A phenylalanine on a strand of RsmD, the 16S rRNA (guanine(966)-N(2))-methyltransferase of Caldibacillus debilis, stands out at this site: all three CDRs of the starting nanobody gather around it. The structures described here are computed, as are the outcomes drawn from scoring their interfaces; nothing is measured.

Target sequence: MRVISGSRKGRKLHAVPGWNTRPTADRVKEAIFNMIGPYFSGGMGLDLFAGSGALGIEGLSRGLDKVIFVDHDRSAVQTIKRNLELCDLAQQAEVFKTDWKRALASIARKKLSFQVIWCDPPYEMNVYREVMAWANQHGTLAEEGVLVCEHKRELPLPEKCGDLIRFKHGEYGITAVSVYIKMGGAQDGTDCRLSGQF

Starting nanobody: EVQLVESGGGLVQPGRSLTLSCAASGFTFSDYIMGWYRQAPGKQRELVAAISNDAIIYIDSVRGRFTISRDNAKNSIYLQMNSLRPEDTALYYCARVEGVFAIREGYLYWGQGTQVTVSS

The predicted pose of the binder on its target:
């Protein structure tokens, strides 16, 4: 896999040792960045289930000022750090080996605010509901900030959740990508729990 | 080459309505977010409304008064503007939005704009 565009275009990235890579991983990454825009005018990103760091590193290459990378797996954290060094991006990154709930709590305490959050958990977890609830309750996703959820196509995510509006959605084999924008103010819409579906 | 052509602007009295249209060409229209933006004299350009195939957003000052719509078969978007106010006076631009991040600003393709003036 490689950096697709931006200041580090063409740099090779290592996969996490022993992890299976989906055959369409680079295709899904390209689709995500086509949905959220080709480039950023600065700002902060959060790669909450970072794996190899491919999403966050692509974000840095495309103009983010800084990305925080989170993963609980030691091999993933080592791979993120190696990939950051190979891309000369280590100074624009912070890498944490921790659980995602602990990371979100620390982020909220520090009052950090992100323009993009990537949420790509490694398997079926009820994490999407908790991340969306967290983003609605705290200022950690900036106004007009973007939450990117990579999920199984068979596990549909809601069209609205509080201030989050699903603005783009795409399906790529068994994988789906749902892109939410946070828009302040009241939206005439159902809380993501009111329908009993999620 | 991307082309965006706005029409439908004019001078109207407060409380009246206008419909803006934008004809697009040079790209696969249904693949893109489209938006209406406006620039009042001496101010920066601001979002009015944006539309994807999945969702619509409005800024608070126009919600309930303005309606954005798209017709993918005609490669067009529209802005129905009801209950117009003097503060709606601006040059209105149709834009192709390169991605969700660019809804506010950034890398956008713009038309030439159509003037809307709300005055008694």
């Amino acid at each position: 896999m490689r950096v697709i565009s931006g200041s580090r275009k063409g740099r090779k990235l290592h996969a996490v040792p022993g992890w299976n890579t989906r055959p369409t991983a680079d295709r899904v990454k390209e689709a995500i960045f086509n949905m959220i825009g080709p480039y950023f005018s600065g700002g902060m990103g959060l790669d909450l289930f970072a794996g190899s760091g491919a999403l966050g590193i692509e974000g840095l290459s495309r103009g983010l000022d800084k990305v925080i990378f989170v993963d609980h797996d030691r091999s993933a954290v080592q791979t993120i750090k190696r990939n950051l060094e190979l891309c000369d991006l280590a100074q624009q990154a912070e890498v944490f080996k921790t659980d995602w709930k602990r990371a979100l709590a620390s982020i909220a305490r520090k009052k950090l605010s992100f323009q993009v959050i990537w949420c790509d958990p490694p398997y079926e977890m009820n994490v999407y509901r908790e991340v969306m609830a967290w983003a609605n309750q705290h200022g950690t996703l900036a106004e007009e900030g973007v939450l990117v959820c990579e999920h199984k196509r068979e596990l549909p995510l809601p069209e609205k959740c509080g201030d989050l509006i699903r603005f783009k959605h795409g399906e790529y084999g068994i994988t789906a990508v749902s892109v939410y924008i946070k828009m302040g103010g009241a939206q005439d819409g159902t809380d993501c729990r009111l329908s009993g579906q999620f | 080459e991307v082309q965006l052509v706005e029409s439908g602007g004019g001078l109207v009295q407060p409380g009246r309505s206008l419909t803006l249209s934008c004809a697009a060409s040079g790209f696969t229209f249904s693949d893109y977010i489209m938006g209406w933006y406006r620039q009042a004299p001496g101010k920066q350009r601001e979002l009015v409304a944006a539309i994807s195939n999945d969702a619509i957003i409005y800024i608070d000052s126009v919600r309930g008064r303005f309606t954005i719509s798209r017709d993918n078969a005609k490669n067009s978007i529209y802005l129905q503007m009801n209950s117009l106010r003097p503060e709606d006076t601006a040059l209105y631009y149709c834009a192709r939005v390169e991605g969700v991040f660019a809804i506010r600003e950034g890398y956008l393709y713009w038309g030439q704009g159509t003037q809307v003036t709300v005055s008694s």

Numbering runs sequentially along each chain, without an antibody scheme. The phenylalanine is target Phe167, surrounded by binder Ile33 in CDR1, Ala50, Ser52, Ala55 and Ile57 in CDR2, and Val100 and Ile103 in CDR3. The backbone of CDR3 also hydrogen-bonds to the end of a target helix, at Met35 and Ile36. Each candidate adds one binder mutation to the reference, the best design so far, and is compared with it.

Ile103→Leu, in CDR3, is predicted to strengthen binding. Either side chain rests against target Phe167, but new hydrogen bonds appear nearby, between the backbones of binder Gly99 and target Gly37 and from binder Glu105 to target Ser41. Moving the side chain's branch away from the backbone may let the loop settle more closely. This candidate becomes the reference.

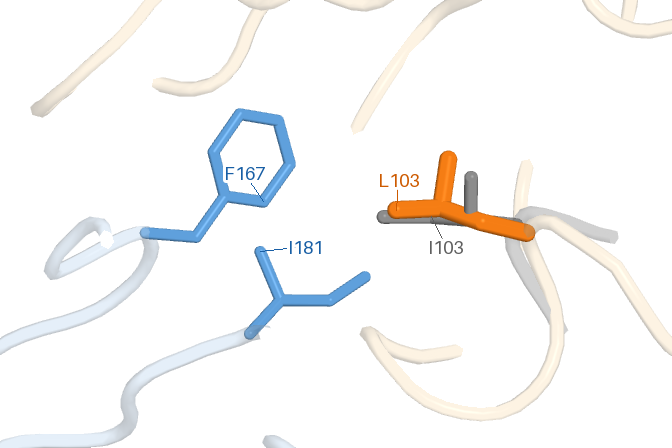
Ile103→Leu, with the old side chain in gray, the new one in orange, and target Phe167 and Ile181 in blue. These views use one predicted model apiece and draw its polar contacts as dashes; a bond that most other predictions lack is treated as absent in the text.

The Val100→Trp candidate is predicted to bind far worse. Valine sits among target Val146, Phe167, Lys168, Val179 and Ile181 while its backbone bonds to that of Met35. With tryptophan, the nanobody has no reliable placement. The indole is probably too large for this mostly hydrophobic pocket.

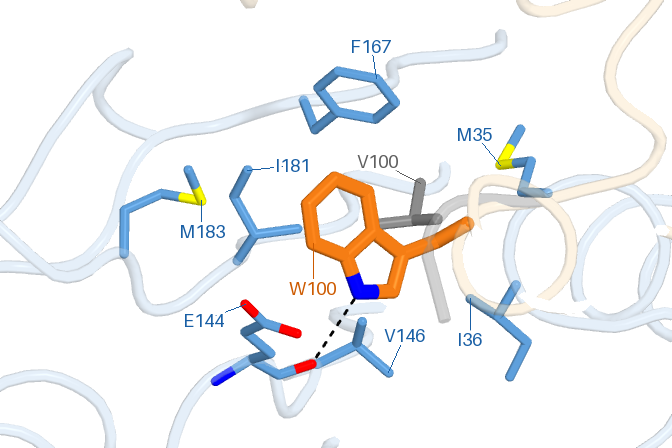
Val100→Trp among target Met35, Val146, Phe167 and Ile181.

Val100→Met, at the same position, is far inferior by the score. Valine's pocket contacts give way to a complex too uncertain to interpret. Methionine is nonpolar too, so the pocket seems to select for shape as well, favoring a short, branched side chain over a long, flexible one.

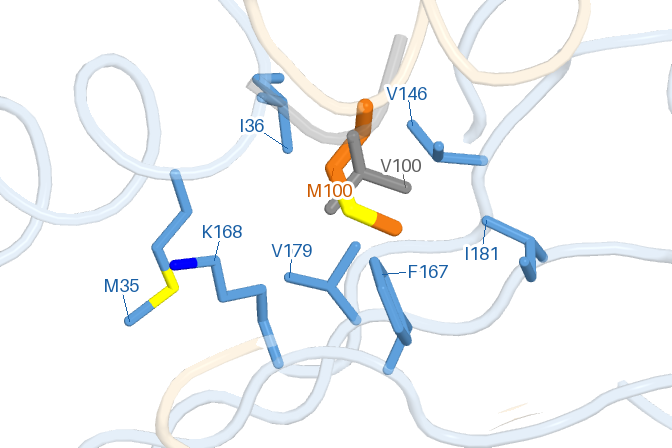
Val100→Met with target Val146, Phe167, Val179 and Ile181.

In CDR2, Ser52→Asn is predicted to weaken binding. Serine lies against target Phe167 and hydrogen-bonds to its backbone, and asparagine does the same. The contacts therefore leave the loss unexplained, though the larger amide may fit less comfortably so close to the strand.

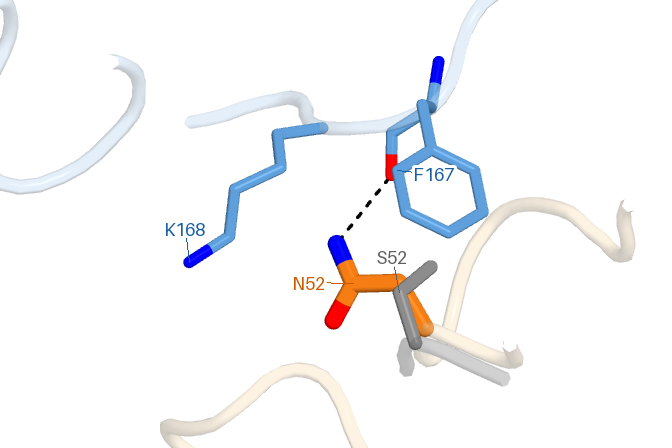
Ser52→Asn beside target Phe167 and Lys168.

With Phe101→Val, in CDR3, the nanobody is predicted to bind much worse. The ring reaches target Phe40, Gln115 and Val146 from a backbone bonded to that of Ile36, whereas the valine candidate finds no dependable binding position. Valine may be too short to fill this hydrophobic patch.

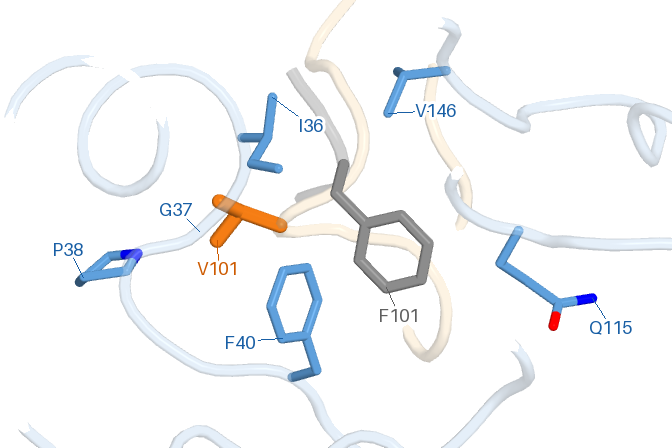
Phe101→Val near target Ile36, Phe40, Gln115 and Val146.

The CDR2 mutation Asp54→Asn is predicted to weaken binding sharply. Aspartate hydrogen-bonds to the backbone of target His169; with asparagine, the complex cannot be modelled with confidence. A carboxylate is a good partner for a backbone NH, but an amide can accept such a bond too, so this contact does not account for so large a drop.

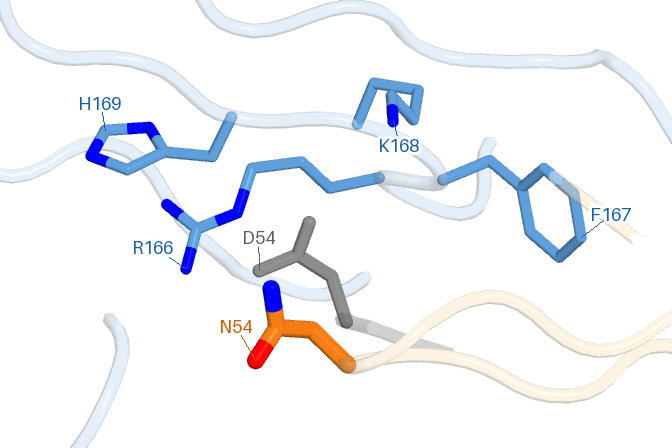
Asp54→Asn, laid onto the reference pose, along target Arg166 to His169.

Val100→Ile leaves predicted binding about the same. Isoleucine keeps the backbone bond to target Met35 and all of valine's pocket neighbors, probably because it shares the branched shape. Elsewhere, binder Asp54 gains contact with target Lys168, while binder Leu103 loses touch with target Phe167. The reference keeps valine.

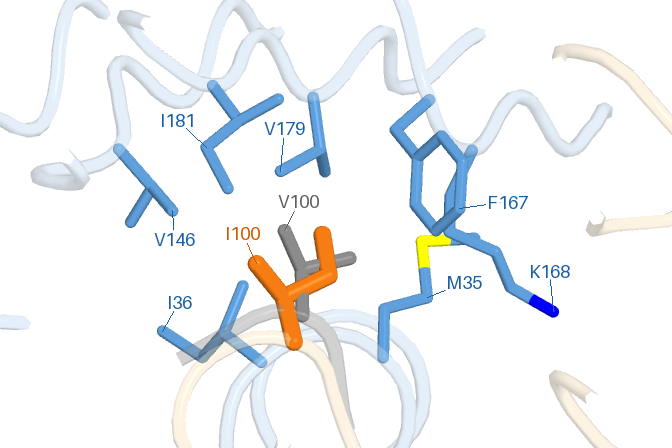
Val100→Ile among target Met35, Val146, Phe167, Val179 and Ile181.

By the score, Ser52→Asp is far inferior. Serine's hydrogen bond and close fit at target Phe167 are replaced by no trustworthy arrangement. A plausible cause is the cost of stripping water from a carboxylate to place it beside an aromatic ring and the strand's carbonyls.

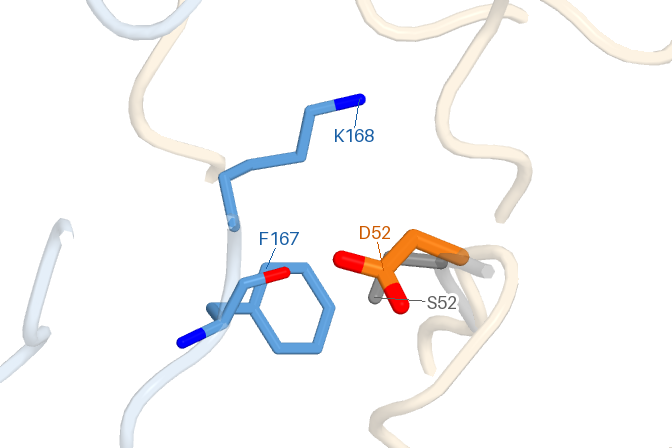
Ser52→Asp, superposed on the reference pose, with target Phe167 and Lys168.

The Ser52→Val candidate is predicted to bind far worse, and its position on the target is unresolved. Valine has no hydroxyl to offer the backbone of target Phe167, and it adds bulk there. Both small size and hydrogen bonding appear to matter at this spot.

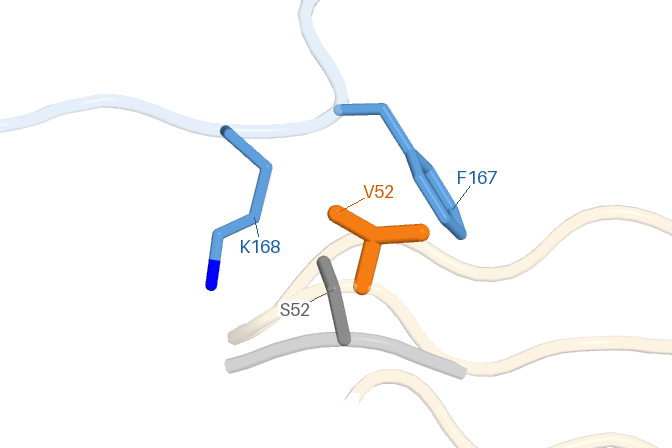
Ser52→Val, laid onto the reference pose, next to target Phe167 and Lys168.

Tyr107→Met, in CDR3, is roughly level with the reference by the score. Tyrosine has no lasting contact with the target, and methionine only grazes target Tyr39. The position seems too peripheral for this exchange to matter, and the mutation is not kept.

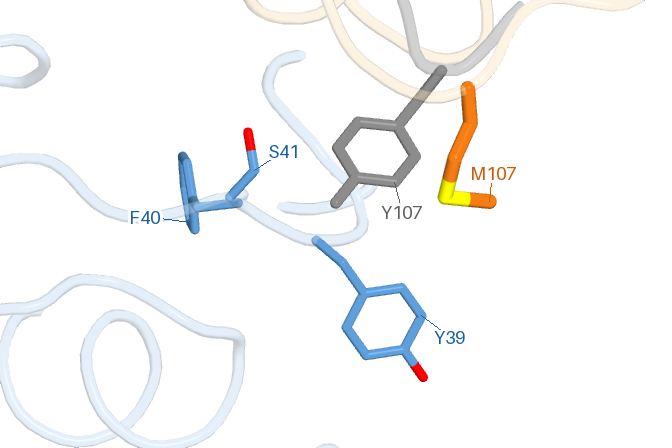
Tyr107→Met with target Tyr39, Phe40 and Ser41.

Phe101→Leu gives a candidate that is predicted to bind better. Leucine retains the backbone bond to target Ile36 and the contacts with Phe40, Gln115 and Val146, and adds Val116 and Gly145. It reaches farther than valine and may follow the contours of the patch better than a flat ring. The reference now carries Leu101 and Leu103.

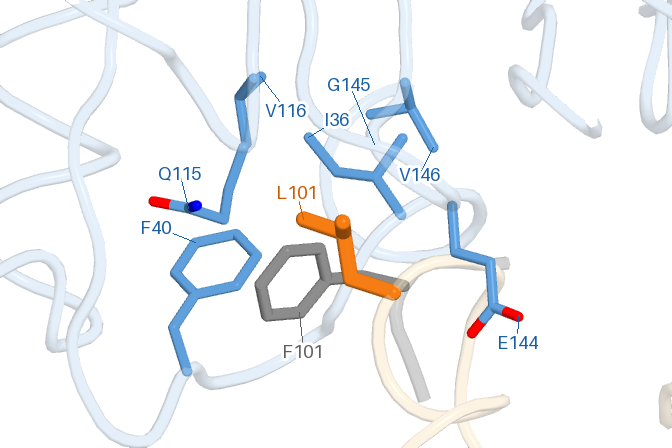
Phe101→Leu among target Phe40, Gln115, Val116, Gly145 and Val146.

Predicted binding is essentially unchanged by Asp54→Gln. In this reference, aspartate simply leans on target Lys168, without its earlier hydrogen bond, and glutamine touches both Lys168 and His169. A negative charge thus seems dispensable here. The contacts do not show why asparagine fares so differently, although that comparison uses an earlier reference. Aspartate stays.

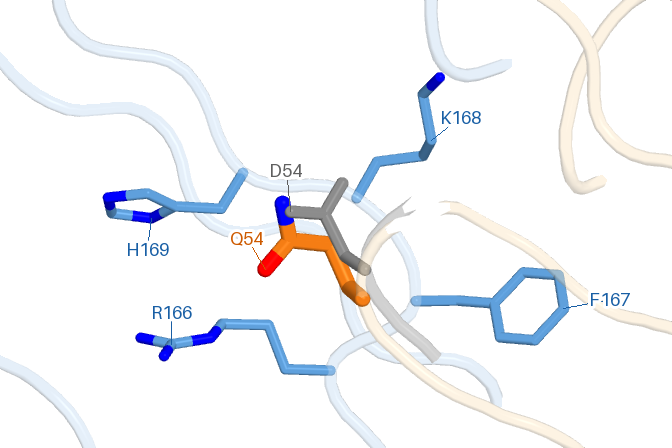
Asp54→Gln alongside target Arg166, Phe167, Lys168 and His169.

Gly99→Leu, in CDR3, is predicted to weaken binding. Glycine makes a backbone hydrogen bond with target Gly37. The leucine candidate docks differently, with the new side chain against target Val146, Phe167 and Ile181, the pocket that binder Val100 occupies in the reference. A large hydrophobic residue here may compete with its neighbor and draw the loop into a poorer arrangement.

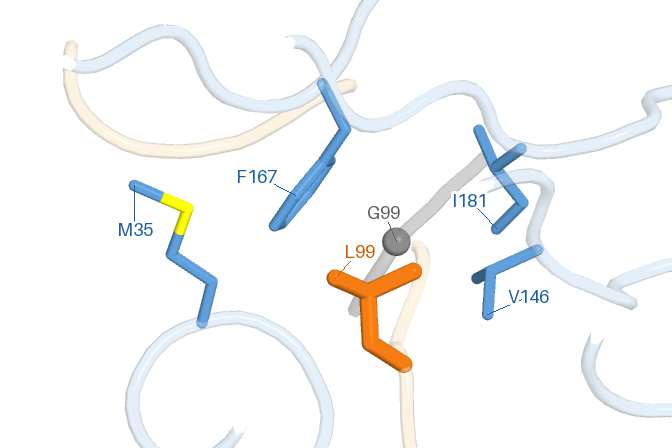
Gly99→Leu, with the old binder laid onto the new pose, near target Val146, Phe167 and Ile181.

The Leu101→Tyr candidate is inferior by the score. Tyrosine keeps most of leucine's contacts and adds a hydrogen bond to the backbone of target Gly42, but no longer meets Gly145. Binder Val100 gains contact with target Lys168, while binder Arg104 loses its salt bridge to target Glu144. The new bond apparently does not repay the cost of accommodating a larger, more polar side chain.

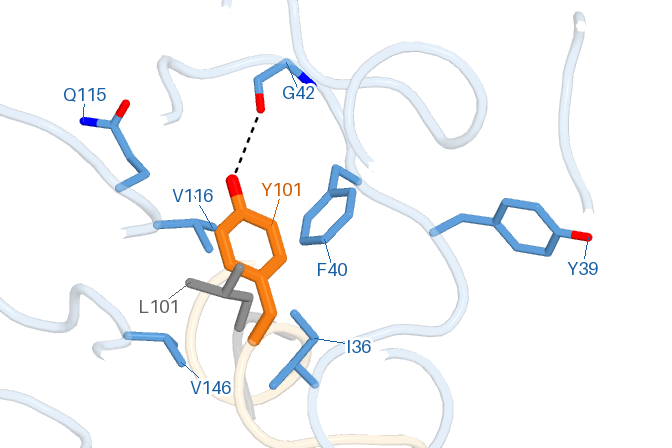
Leu101→Tyr with target Phe40, Gly42, Gln115, Val116 and Val146.

With Ile57→Trp, in CDR2, the nanobody is predicted to bind worse. Isoleucine covers target Ile165, Phe167, Ile181 and Met183; tryptophan misses Ile181. Binder Asp31 gains a backbone hydrogen bond to target Lys168, and binder Ala50 meets target Phe167. In CDR3, however, Gly99 loses its bond to target Gly37 and Leu101 its contact with target Gly145. The bulky ring may shift the nanobody at that loop's expense.

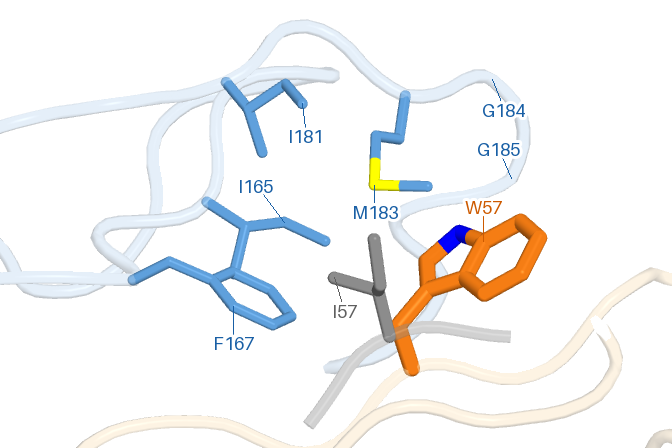
Ile57→Trp beside target Ile165, Phe167, Ile181 and Met183.

Glu105→Gly, in CDR3, is superior by the score. Neither the glutamate in this reference nor the glycine holds a steady target contact, so the effect is presumably indirect, perhaps through greater loop freedom. Hydrogen bonds appear from the backbone of binder Tyr58 to target Gln187 and from framework Arg63 to the backbone of target Ala186, and binder Val100 meets target Lys168. Binder Ile57 leaves target Ile165, and binder Arg104 gives up its salt bridge to target Glu144. Gly105 is carried forward in the reference.

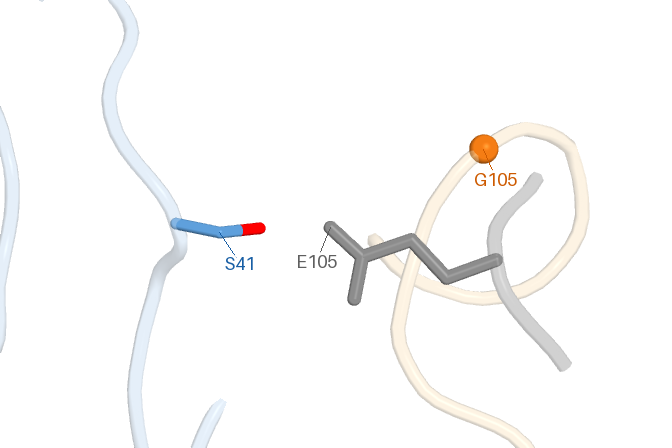
Glu105→Gly shown with target Ser41.

Val100→Ile, now on the reference containing Leu101 and Gly105, is predicted to weaken binding. Its own contacts match valine's, and binder Arg104 regains the salt bridge. However, binder Asp54, Leu101 and Leu103 lose contact with target His169, Gly145 and Phe167, respectively. The extra carbon, tolerated earlier, may push neighboring residues off the surface in this setting.

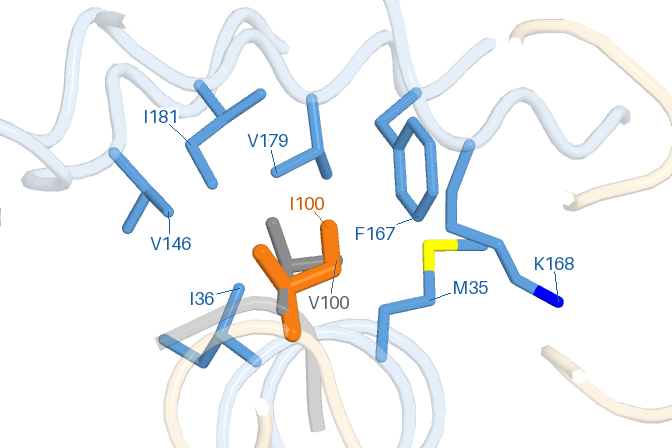
Val100→Ile with target Val146, Phe167, Lys168, Val179 and Ile181.

The Leu103→Asp candidate is predicted to bind much worse. Leucine lies across target Phe167 and Ile181, whereas aspartate yields no convincing complex. A short, charged side chain is probably a poor cover for these nonpolar residues.

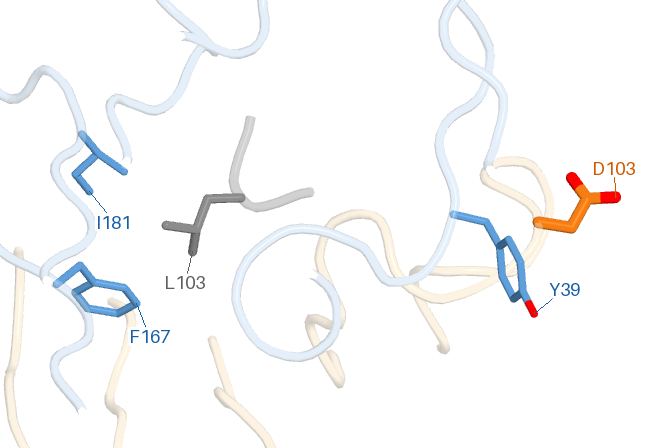
Leu103→Asp, laid onto the reference pose, near target Tyr39, Phe167 and Ile181.

The best design overall combines Phe101→Leu, Ile103→Leu and Glu105→Gly, all in CDR3. It is predicted to bind far better than the starting nanobody, though confidence in its modelled interface is only moderate.

Final sequence: EVQLVESGGGLVQPGRSLTLSCAASGFTFSDYIMGWYRQAPGKQRELVAAISNDAIIYIDSVRGRFTISRDNAKNSIYLQMNSLRPEDTALYYCARVEGVLALRGGYLYWGQGTQVTVSS

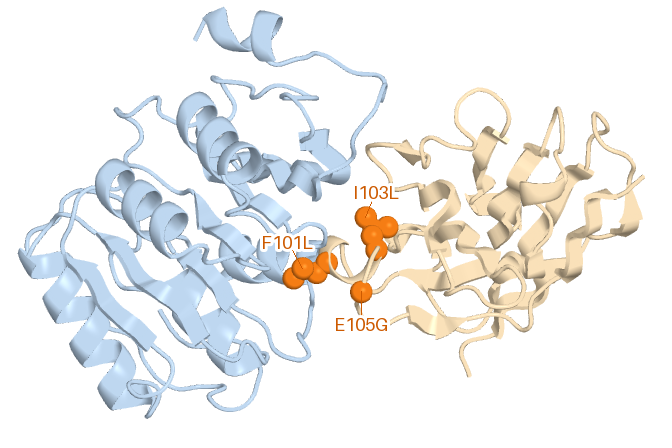
The whole final complex, with the target in pale blue, the binder in pale orange, and side chains that differ from the start as orange spheres.

Against this target, the predictions favor a binder that surrounds target Phe167 and the nearby Val146, Val179 and Ile181 with medium-sized aliphatic side chains, while the CDR3 backbone bonds to target Met35 and Ile36. Binder position 100 does best with valine, and isoleucine at most matches it. Position 101 favors leucine against target Phe40 and Val146, over either aromatic ring or the shorter valine. Leucine at 103 and isoleucine at 57 complete the cover over target Phe167 and Ile181.

Along the target strand, the predictions favor a small hydrogen-bonding serine at binder position 52, and accept aspartate or glutamine at 54. Away from the main contacts, glycine is preferred to glutamate at 105, and 107 takes tyrosine or methionine about equally. The changes to avoid are added bulk at 57, 99 or 100, a negative charge at 52 or 103, asparagine or valine at 52, and asparagine at 54.